The surface this antibody Fv covers has three parts: a helix carrying several charged side chains, neighbouring strands that bear aromatic rings, and an acidic loop. They belong to our target, a DUF6894 domain-containing protein from an unclassified Mesorhizobium.

Here is the target: MPRFFFDFADAGATYPDTEGTELPNVEAAKAEAATALAEIVRDRSRDGIYRELVVTVRSEIGEILLQVVARFEIATVPANTAPAPGRT

And here is the starting antibody: VH: QVQLVQSGAEVKKPGSSVKVSCKASGYTFTHHKIHWVRQAPGQGLEWMGEIKVKEDKKDYNQRFKGRVTITADESTSTAYMELSSLRSEDTAVYYCARTLFYSFQAFAIWGQGTLVTVSS VL: DIVMTQTPLSLSVTPGQPASISCRSSQSLLNSNGRNVLHWYLQKPGQSPQLLIYEASRRHSGVPDRFSGSGSGTDFTLKISRVEAEDVGVYYCMQNLQSPPTFGQGTKLEIK

Co-folded model of the target and the binder:
Amino acid sequence: MPRFFFDFADAGATYPDTEGTELPNVEAAKAEAATALAEIVRDRSRDGIYRELVVTVRSEIGEILLQVVARFEIATVPANTAPAPGRT
Amino acid sequence: QVQLVQSGAEVKKPGSSVKVSCKASGYTFTHHKIHWVRQAPGQGLEWMGEIKVKEDKKDYNQRFKGRVTITADESTSTAYMELSSLRSEDTAVYYCARTLFYSFQAFAIWGQGTLVTVSS
Amino acid sequence: DIVMTQTPLSLSVTPGQPASISCRSSQSLLNSNGRNVLHWYLQKPGQSPQLLIYEASRRHSGVPDRFSGSGSGTDFTLKISRVEAEDVGVYYCMQNLQSPPTFGQGTKLEIK
Repeated sequence: MPRFFFDFADAGATYPDTEGTELPNVEAAKAEAATALAEIVRDRSRDGIYRELVVTVRSEIGEILLQVVARFEIATVPANTAPAPGRT
Repeated sequence: QVQLVQSGAEVKKPGSSVKVSCKASGYTFTHHKIHWVRQAPGQGLEWMGEIKVKEDKKDYNQRFKGRVTITADESTSTAYMELSSLRSEDTAVYYCARTLFYSFQAFAIWGQGTLVTVSS
Repeated sequence: DIVMTQTPLSLSVTPGQPASISCRSSQSLLNSNGRNVLHWYLQKPGQSPQLLIYEASRRHSGVPDRFSGSGSGTDFTLKISRVEAEDVGVYYCMQNLQSPPTFGQGTKLEIK
């Protein structure tokens, strides 16, 4: 089975995967990366900080095959943007 | 939420074996390594080994010289650590632990620990 | 095996005062990407270890900002800017650059 490498990036800091994982094909590697990134987003959403999180899938020869990108932000809305409650 | 829940405390005689379980929940079990770490009473932490669940790939601390067997059951999301030929020196709390993502090498999630007492 | 040496082995600190714990490795913990594979854990009384700092200086999610890590290569420091009662426990450094991962012997922090 081919071996795929799943590098992680958070706010420009990168964490290369030096071990890799044997998976049957690139579609399996895509599913793996997407699931892993979803779990990381869930775990880090409690910080309330804007984040761009990236998992990069590389082949054994170092070729970048695809990237999975998640962008998360909690935005504060101005106090007066919502309609007033039904008064009158 | 991500949890590792371990089996209960055990009392064993020297020369026997113990098998500790570590049930995972709140994440995709096969996407992560499970590590085993022990702590003798009043002592520090000692790494015993790991399993990369997706590949069923194991790595062991040579200090245990083949007395440790680590396995995983995907259908129950449970990892196991078996320590054979028990000695009184094996009395310890045994922890399972997991990294955040396999490109991170820190143990971010720990089980509650399993006390194994080896006495005659 | 990479030997991890912590100093001091015991600390007694007045609440609100700073604390500093040193960890030295027998070999450099820099990997080929310039990252220090050195992590700090706290084990509170009767609890499992919990991750505080990973890769020498990065705070784990939920860890108060009074905790900070620094250092590179073979010399690393964990600092607590203002010690609180909940910080009581044993602090461990760990390397995972080479198998087997190895821990320092621990530093017990108490409130006096």

Every structure and binding change we discuss comes from computational prediction, with nothing measured in the lab. Numbering runs sequentially along each chain and follows no antibody scheme. Each trial mutates the parent, meaning the best design so far, and is compared with it.

## Trial 1

We begin with heavy-chain Lys52→Arg + Tyr102→Phe. The lysine, in CDR-H2, forms a salt bridge with target Glu19 and hydrogen bonds with Thr21 and the Gly20 backbone. The tyrosine, in CDR-H3, only grazes the target.

Binding-wise, the variant is predicted to be impaired, so we keep the parent. No reliable bound arrangement emerges, and we cannot divide the blame between the two mutations.

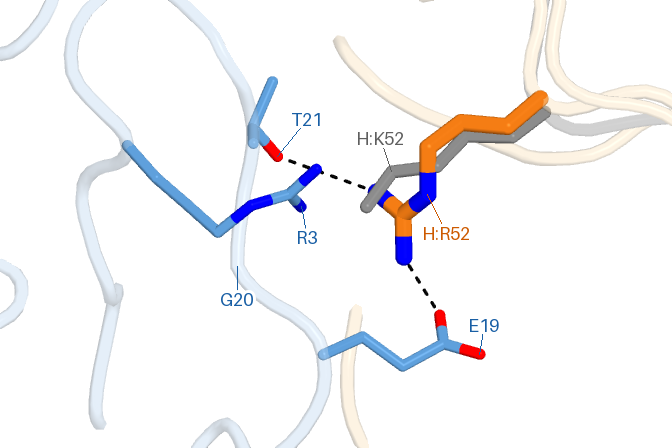
Heavy-chain Lys52→Arg, with the old side chain gray, the new one orange, and target Arg3, Glu19, Gly20 and Thr21 blue. Dashes in these pictures mark polar contacts in a single prediction; some don't hold up in repeat predictions, and the text doesn't count them.

## Trial 2

Next comes heavy-chain Gly26→His + light-chain Arg35→Lys. The glycine's backbone hydrogen-bonds to target Arg42, while the arginine bonds to the backbone of target Thr14 and rests against Tyr15.

The computed outcome is no real change in binding, and the parent stays. The histidine only brushes target Arg42 and the lysine finds no lasting partner. A new hydrogen bond from light-chain Ser61 to the target Asp43 backbone may partly compensate.

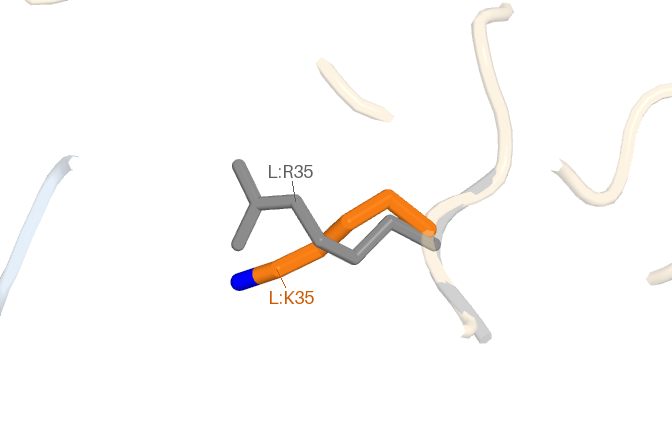
Light-chain Arg35→Lys, with the parent overlaid on the new pose and no target residue near enough to draw.

## Trial 3

Now consider heavy-chain Phe101→Lys + light-chain Arg35→His. The phenylalanine, in CDR-H3, lies on a hydrophobic patch of target Phe6, Phe8, Ala36, Ile40 and Val55. The arginine holds target Thr14 and Tyr15.

For this variant, predicted affinity improves, and it becomes the parent. The histidine preserves the arginine's contacts, but the antibody shifts, and the lysine's backbone bonds to target Arg44. Heavy-chain Tyr102 now meets target Phe8 and hydrogen-bonds to the Phe6 backbone, while heavy-chain Arg98 forms a salt bridge with target Asp43. Plausibly, the tyrosine takes over the vacated patch and adds a polar anchor, though neither mutation is tested alone.

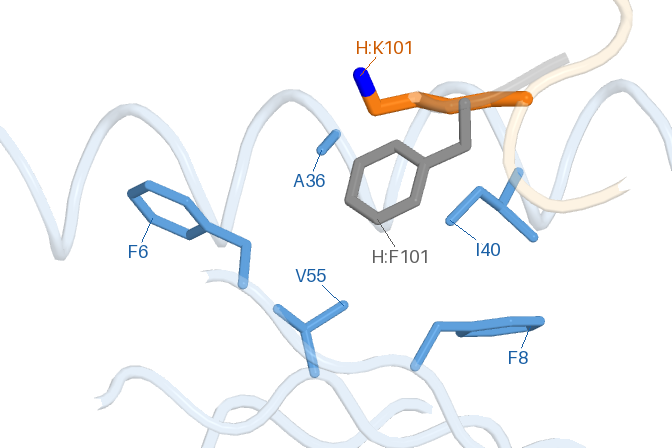
Heavy-chain Phe101→Lys with target Phe6, Phe8, Ala36, Ile40 and Val55.

## Trial 4

Heavy-chain Lys33→Arg changes a CDR-H1 residue that forms a salt bridge with target Glu19.

In terms of predicted binding, the variant is essentially unchanged, so lysine stays. Arginine makes the same bridge, suggesting that in this parent either positive side chain serves.

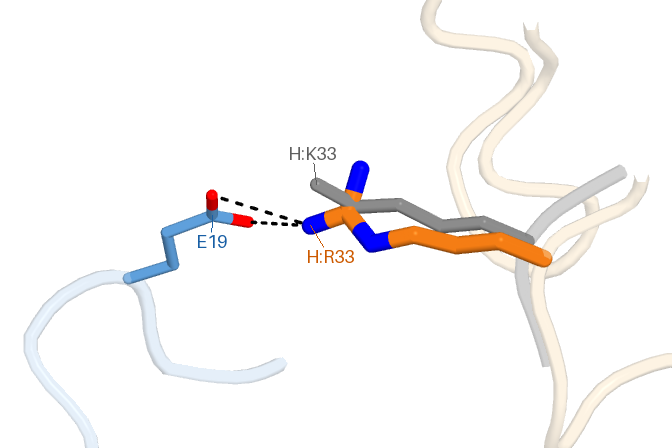
Heavy-chain Lys33→Arg beside target Glu19.

## Trial 5

With heavy-chain Phe104→Ile + light-chain Arg58→Phe, we alter two partners of target Tyr15. The phenylalanine leans against it, and the arginine, in CDR-L2, hydrogen-bonds to it.

The outcome is a large predicted loss of binding, and both mutations are dropped. The variant cannot be placed reliably on the target. Perhaps target Tyr15 needs its aromatic neighbour, its polar partner, or both.

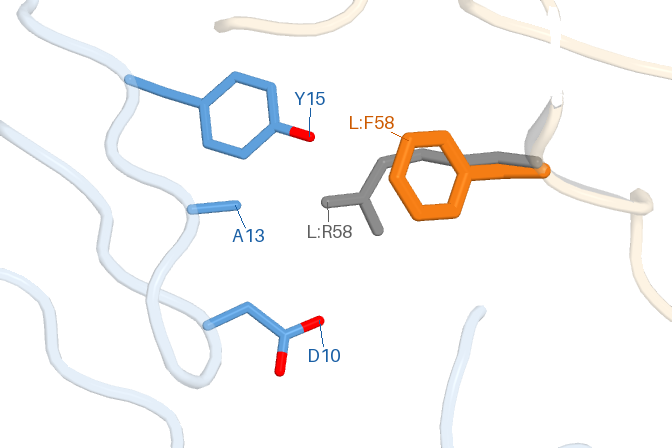
Light-chain Arg58→Phe, overlaid on the parent's pose, with target Asp10, Ala13 and Tyr15.

## Trial 6

Here we have heavy-chain His32→Tyr + Lys52→Arg. The histidine hydrogen-bonds to Glu39 on the target's helix, and the lysine engages Glu19 and the Gly20 backbone in the target's loop.

The expected affinity improves, and both mutations are carried forward. Tyrosine keeps the bond to target Glu39. Arginine keeps the loop contacts, presses against target Glu19 and adds a hydrogen bond to Thr21. Elsewhere, light-chain Arg58 gains a salt bridge with target Asp10, though it also nears the positive target Arg51.

Arginine's broad guanidinium group may suit a loop rich in hydrogen-bond acceptors. Still, the credit belongs to the pair, and the same arginine accompanies a loss in trial 1, with a different parent and partner.

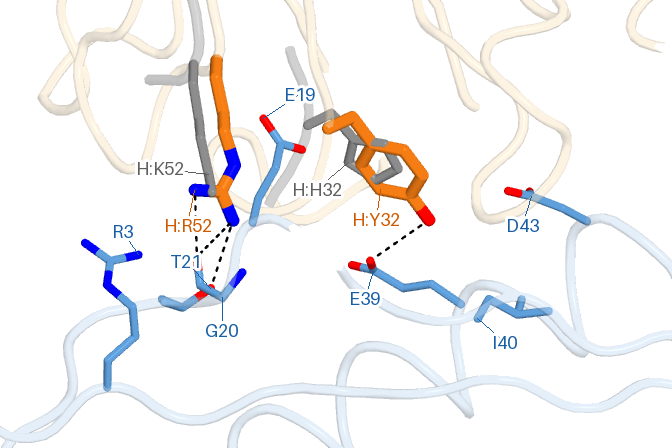
Heavy-chain His32→Tyr + Lys52→Arg with target residues including Glu19, Gly20, Thr21 and Glu39.

## Trial 7

We return to heavy-chain Lys33→Arg in the new parent, where the lysine still pairs with target Glu19.

This time, modelled binding is impaired, and lysine stays. Arginine again forms the salt bridge, so the contacts do not explain the difference. A swap that is neutral in one background can be costly in another.

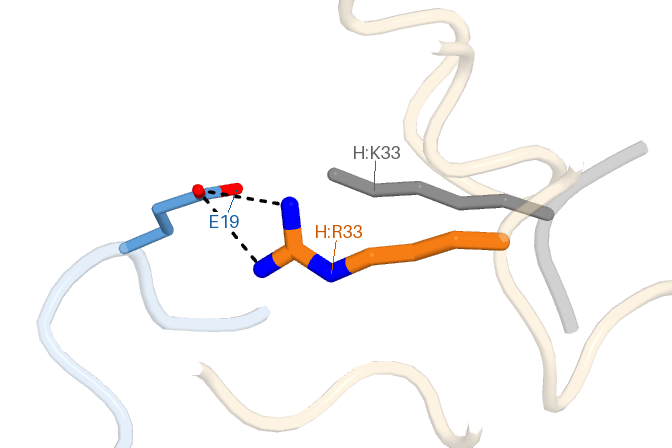
Heavy-chain Lys33→Arg and target Glu19.

## Trial 8

Heavy-chain Lys101→Tyr replaces a residue that lies against target Ile40 and bonds through its backbone to target Arg44.

The predicted result is a large loss of binding, so we retain the lysine. No dependable pose is found. The starting design accommodates a ring here, but one may fit poorly now that heavy-chain Tyr102 occupies the hydrophobic patch.

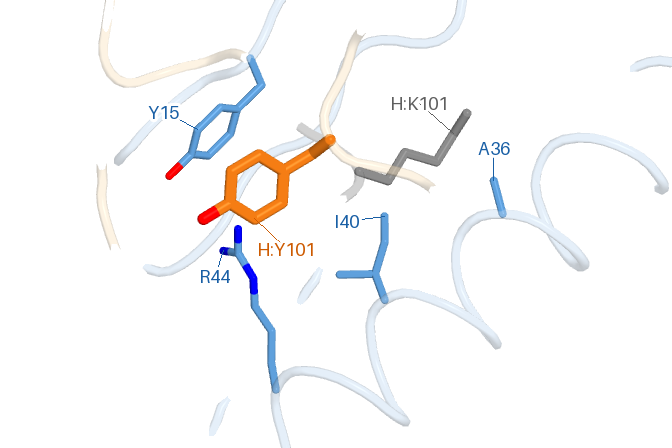
Heavy-chain Lys101→Tyr with target Tyr15, Ala36, Ile40 and Arg44.

## Trial 9

Heavy-chain Tyr102→Phe removes a single hydroxyl. The tyrosine hydrogen-bonds to the target Phe6 backbone, nestles among target Phe8, Tyr15 and Ile40, and bonds through its own backbone to target Arg44.

For this variant, computed affinity declines, and the parent stands. The ring still sits on the patch and the bond to target Arg44 survives, but the Phe6 hydrogen bond and Tyr15 contact disappear. The hydroxyl probably matters because it satisfies a polar backbone group in otherwise greasy surroundings.

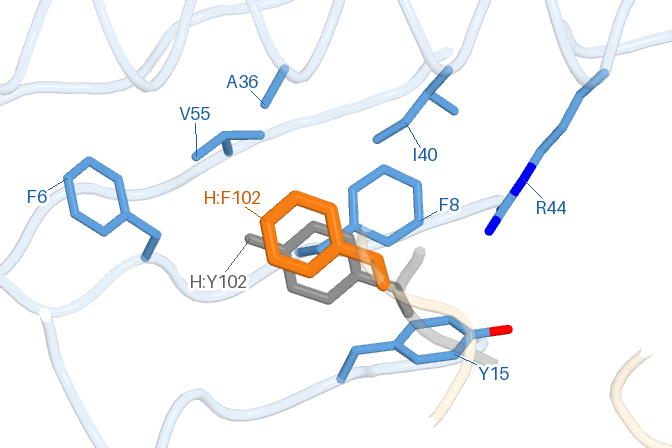
Heavy-chain Tyr102→Phe among target residues including Phe6, Phe8, Tyr15 and Ile40.

## Trial 10

Heavy-chain Val53→Pro + light-chain Asn31→Asp changes residues in CDR-H2 and CDR-L1, neither in sustained contact with the target.

Binding is predicted to be severely impaired, and we keep neither. The new residues make no lasting contact either, yet heavy-chain His31 loses a hydrogen bond to target Glu39, and heavy-chain Lys101 and Tyr102 lose theirs to target Arg44. The effect looks indirect: proline may distort its loop, or the added negative charge may be unwelcome near an acidic target.

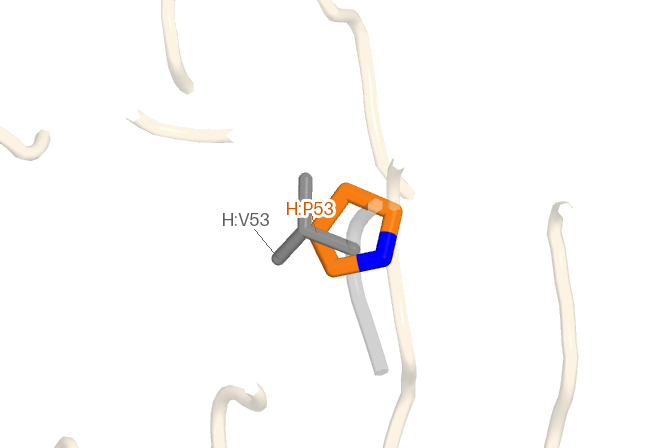
Heavy-chain Val53→Pro, with no target residue close enough to show.

## Trial 11

Heavy-chain Phe107→Leu, toward the base of CDR-H3, also changes a residue with no stable target contact.

The outcome is a predicted gain in binding, giving us a new parent. Leucine does not engage the target itself, but heavy-chain Lys101 now lies against target Glu39 and forms a salt bridge with it. The smaller side chain may let the loop settle more favorably against the helix.

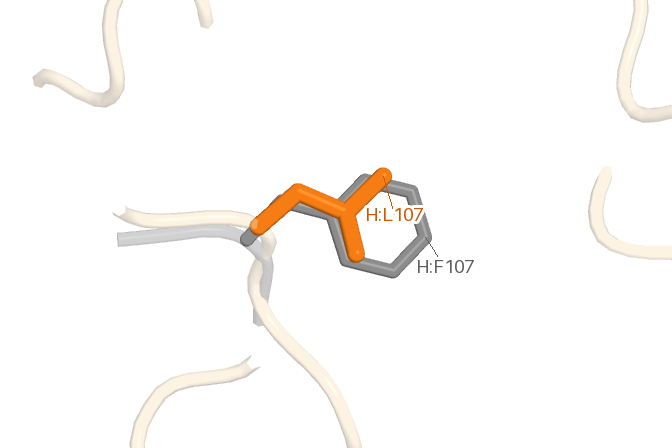
Heavy-chain Phe107→Leu, with no target residue within drawing range.

## Trial 12

Now take heavy-chain Lys101→Tyr + light-chain Tyr54→Trp. The lysine engages target Glu39, Ile40 and Arg44, while the light-chain tyrosine, a framework residue, just skims target Arg44.

The modelled affinity declines sharply, and the parent is kept. The new tyrosine touches target Ala36 and the tryptophan meets target Tyr15, but the antibody moves. The lysine's salt bridge is gone, and heavy-chain Tyr102 loses its bond to target Phe6. Some contacts of the starting design return, so a ring at heavy-chain position 101 may favor something like that earlier pose.

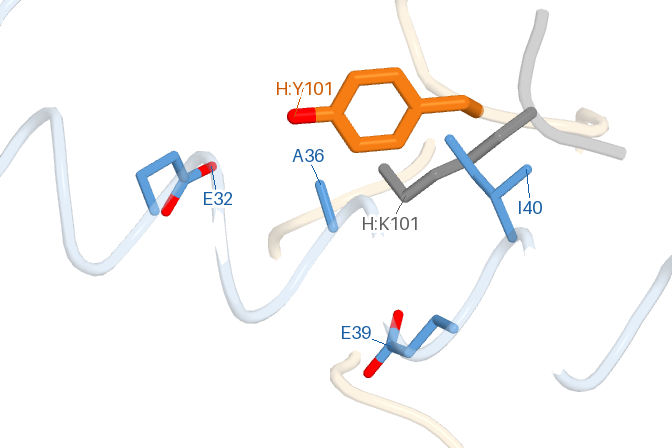
Heavy-chain Lys101→Tyr with target Glu32, Ala36, Glu39 and Ile40.

## Trial 13

In heavy-chain Tyr102→Phe + light-chain Asn33→Tyr, the outgoing tyrosine sits on the patch, bonded to target Phe6 and Arg44. The asparagine rests on target Pro16.

Binding-wise, this variant is predicted to be greatly impaired, and it is set aside. The new light-chain tyrosine reaches target Pro16 and Thr18, but the phenylalanine makes only nonpolar contacts. The added packing apparently cannot make up for the missing hydrogen bonds.

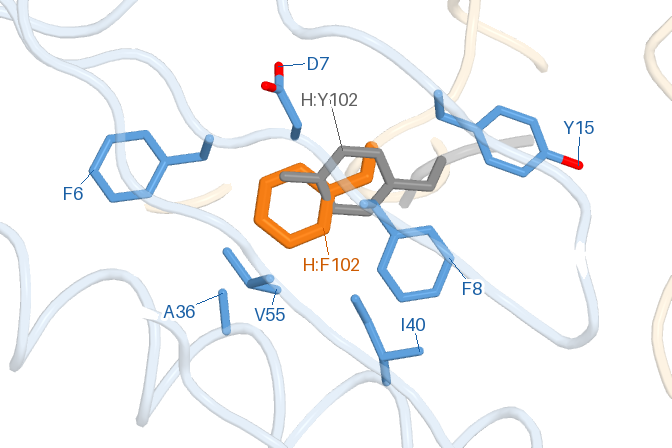
Heavy-chain Tyr102→Phe with target residues including Phe6, Phe8, Ile40 and Val55.

## Trial 14

Heavy-chain Arg52→Tyr + light-chain Arg58→Tyr replaces two arginines. The first contacts target Glu19, Gly20 and Thr21, and the second target Asp10 and Tyr15. Each also sits near positive charge: target Arg3 for the first, target Arg44 and Arg51 for the second.

The computed outcome is a large loss of binding, so both arginines stay. With no trustworthy pose, we can only infer that their polar contacts are worth more than any relief from repulsion.

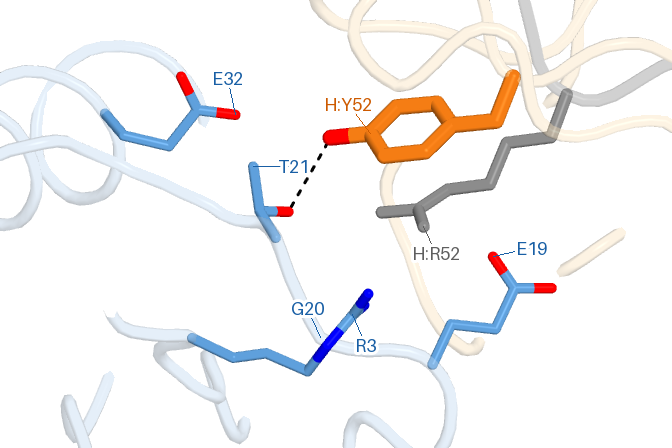
Heavy-chain Arg52→Tyr with target Arg3, Glu19, Gly20, Thr21 and Glu32.

## Trial 15

Heavy-chain Leu100→Phe + Tyr102→Phe changes a leucine lying against target Asp43, along with the tyrosine bonded to target Phe6 and Arg44.

For this variant, predicted affinity falls steeply, and the parent remains. Heavy-chain Phe100 has no steady partner, while heavy-chain Phe102 touches target Phe6, Ala36 and Val55 without either hydrogen bond. CDR-H1 also loses bonds to target Glu39 and Arg42, suggesting that the disturbance spreads along the helix.

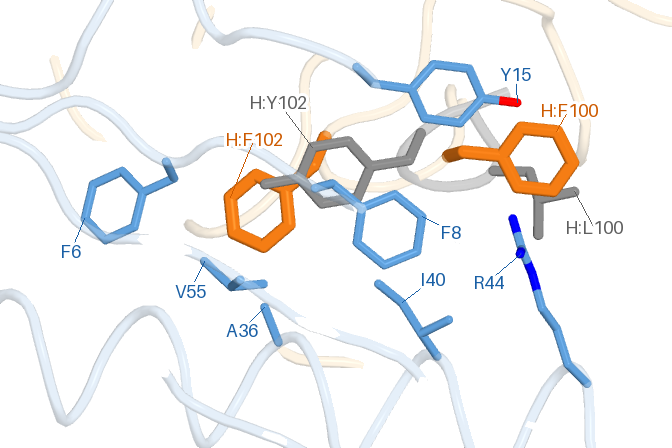
Heavy-chain Leu100→Phe + Tyr102→Phe with target residues including Phe6, Ala36, Arg44 and Val55.

## What the target wants

The best design is the one from trial 11, carrying heavy-chain His32→Tyr + Lys52→Arg + Phe101→Lys + Phe107→Leu and light-chain Arg35→His. It is predicted to bind far better than the start, with moderate confidence in the modelled interface.

Here is its sequence: VH: QVQLVQSGAEVKKPGSSVKVSCKASGYTFTHYKIHWVRQAPGQGLEWMGEIRVKEDKKDYNQRFKGRVTITADESTSTAYMELSSLRSEDTAVYYCARTLKYSFQALAIWGQGTLVTVSS VL: DIVMTQTPLSLSVTPGQPASISCRSSQSLLNSNGHNVLHWYLQKPGQSPQLLIYEASRRHSGVPDRFSGSGSGTDFTLKISRVEAEDVGVYYCMQNLQSPPTFGQGTKLEIK

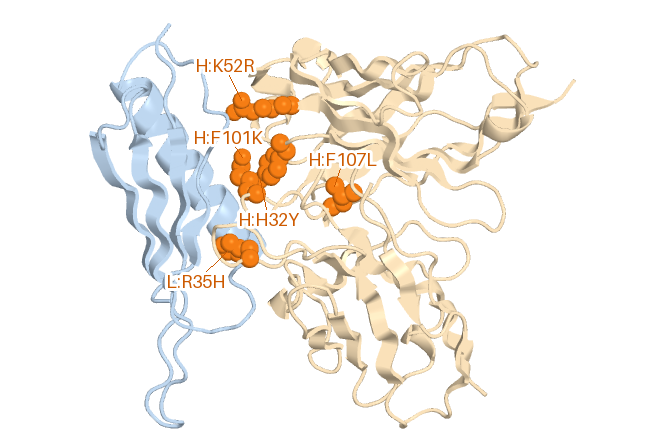
The whole final complex, with the target pale blue, the binder pale orange and the side chains that differ from the start as orange spheres.

At the centre, the predictions favor tyrosine at heavy-chain 102, with its ring on the hydrophobic patch and a hydrogen bond to the target Phe6 backbone. Beside it, they favor a flexible, positive lysine at heavy-chain 101 reaching target Glu39, apparently helped by leucine at heavy-chain 107. Heavy-chain His31, Tyr32, Arg98 and Leu100 complete the hold on the helix.

Around that centre, they favor heavy-chain Lys33 and Arg52 facing the acidic loop, light-chain Arg58 pairing with target Asp10, and the rings of heavy-chain Phe104 and light-chain His35 against target Tyr15.

They disfavor removing the hydroxyl at heavy-chain 102 or putting a ring back at heavy-chain 101, and arginine at heavy-chain 33 is neutral at best. Paired mutations also caution against aromatics in place of heavy-chain Arg52 and light-chain Arg58, and against heavy-chain Pro53 combined with light-chain Asp31. Even residues outside the contact surface can move predicted binding in either direction.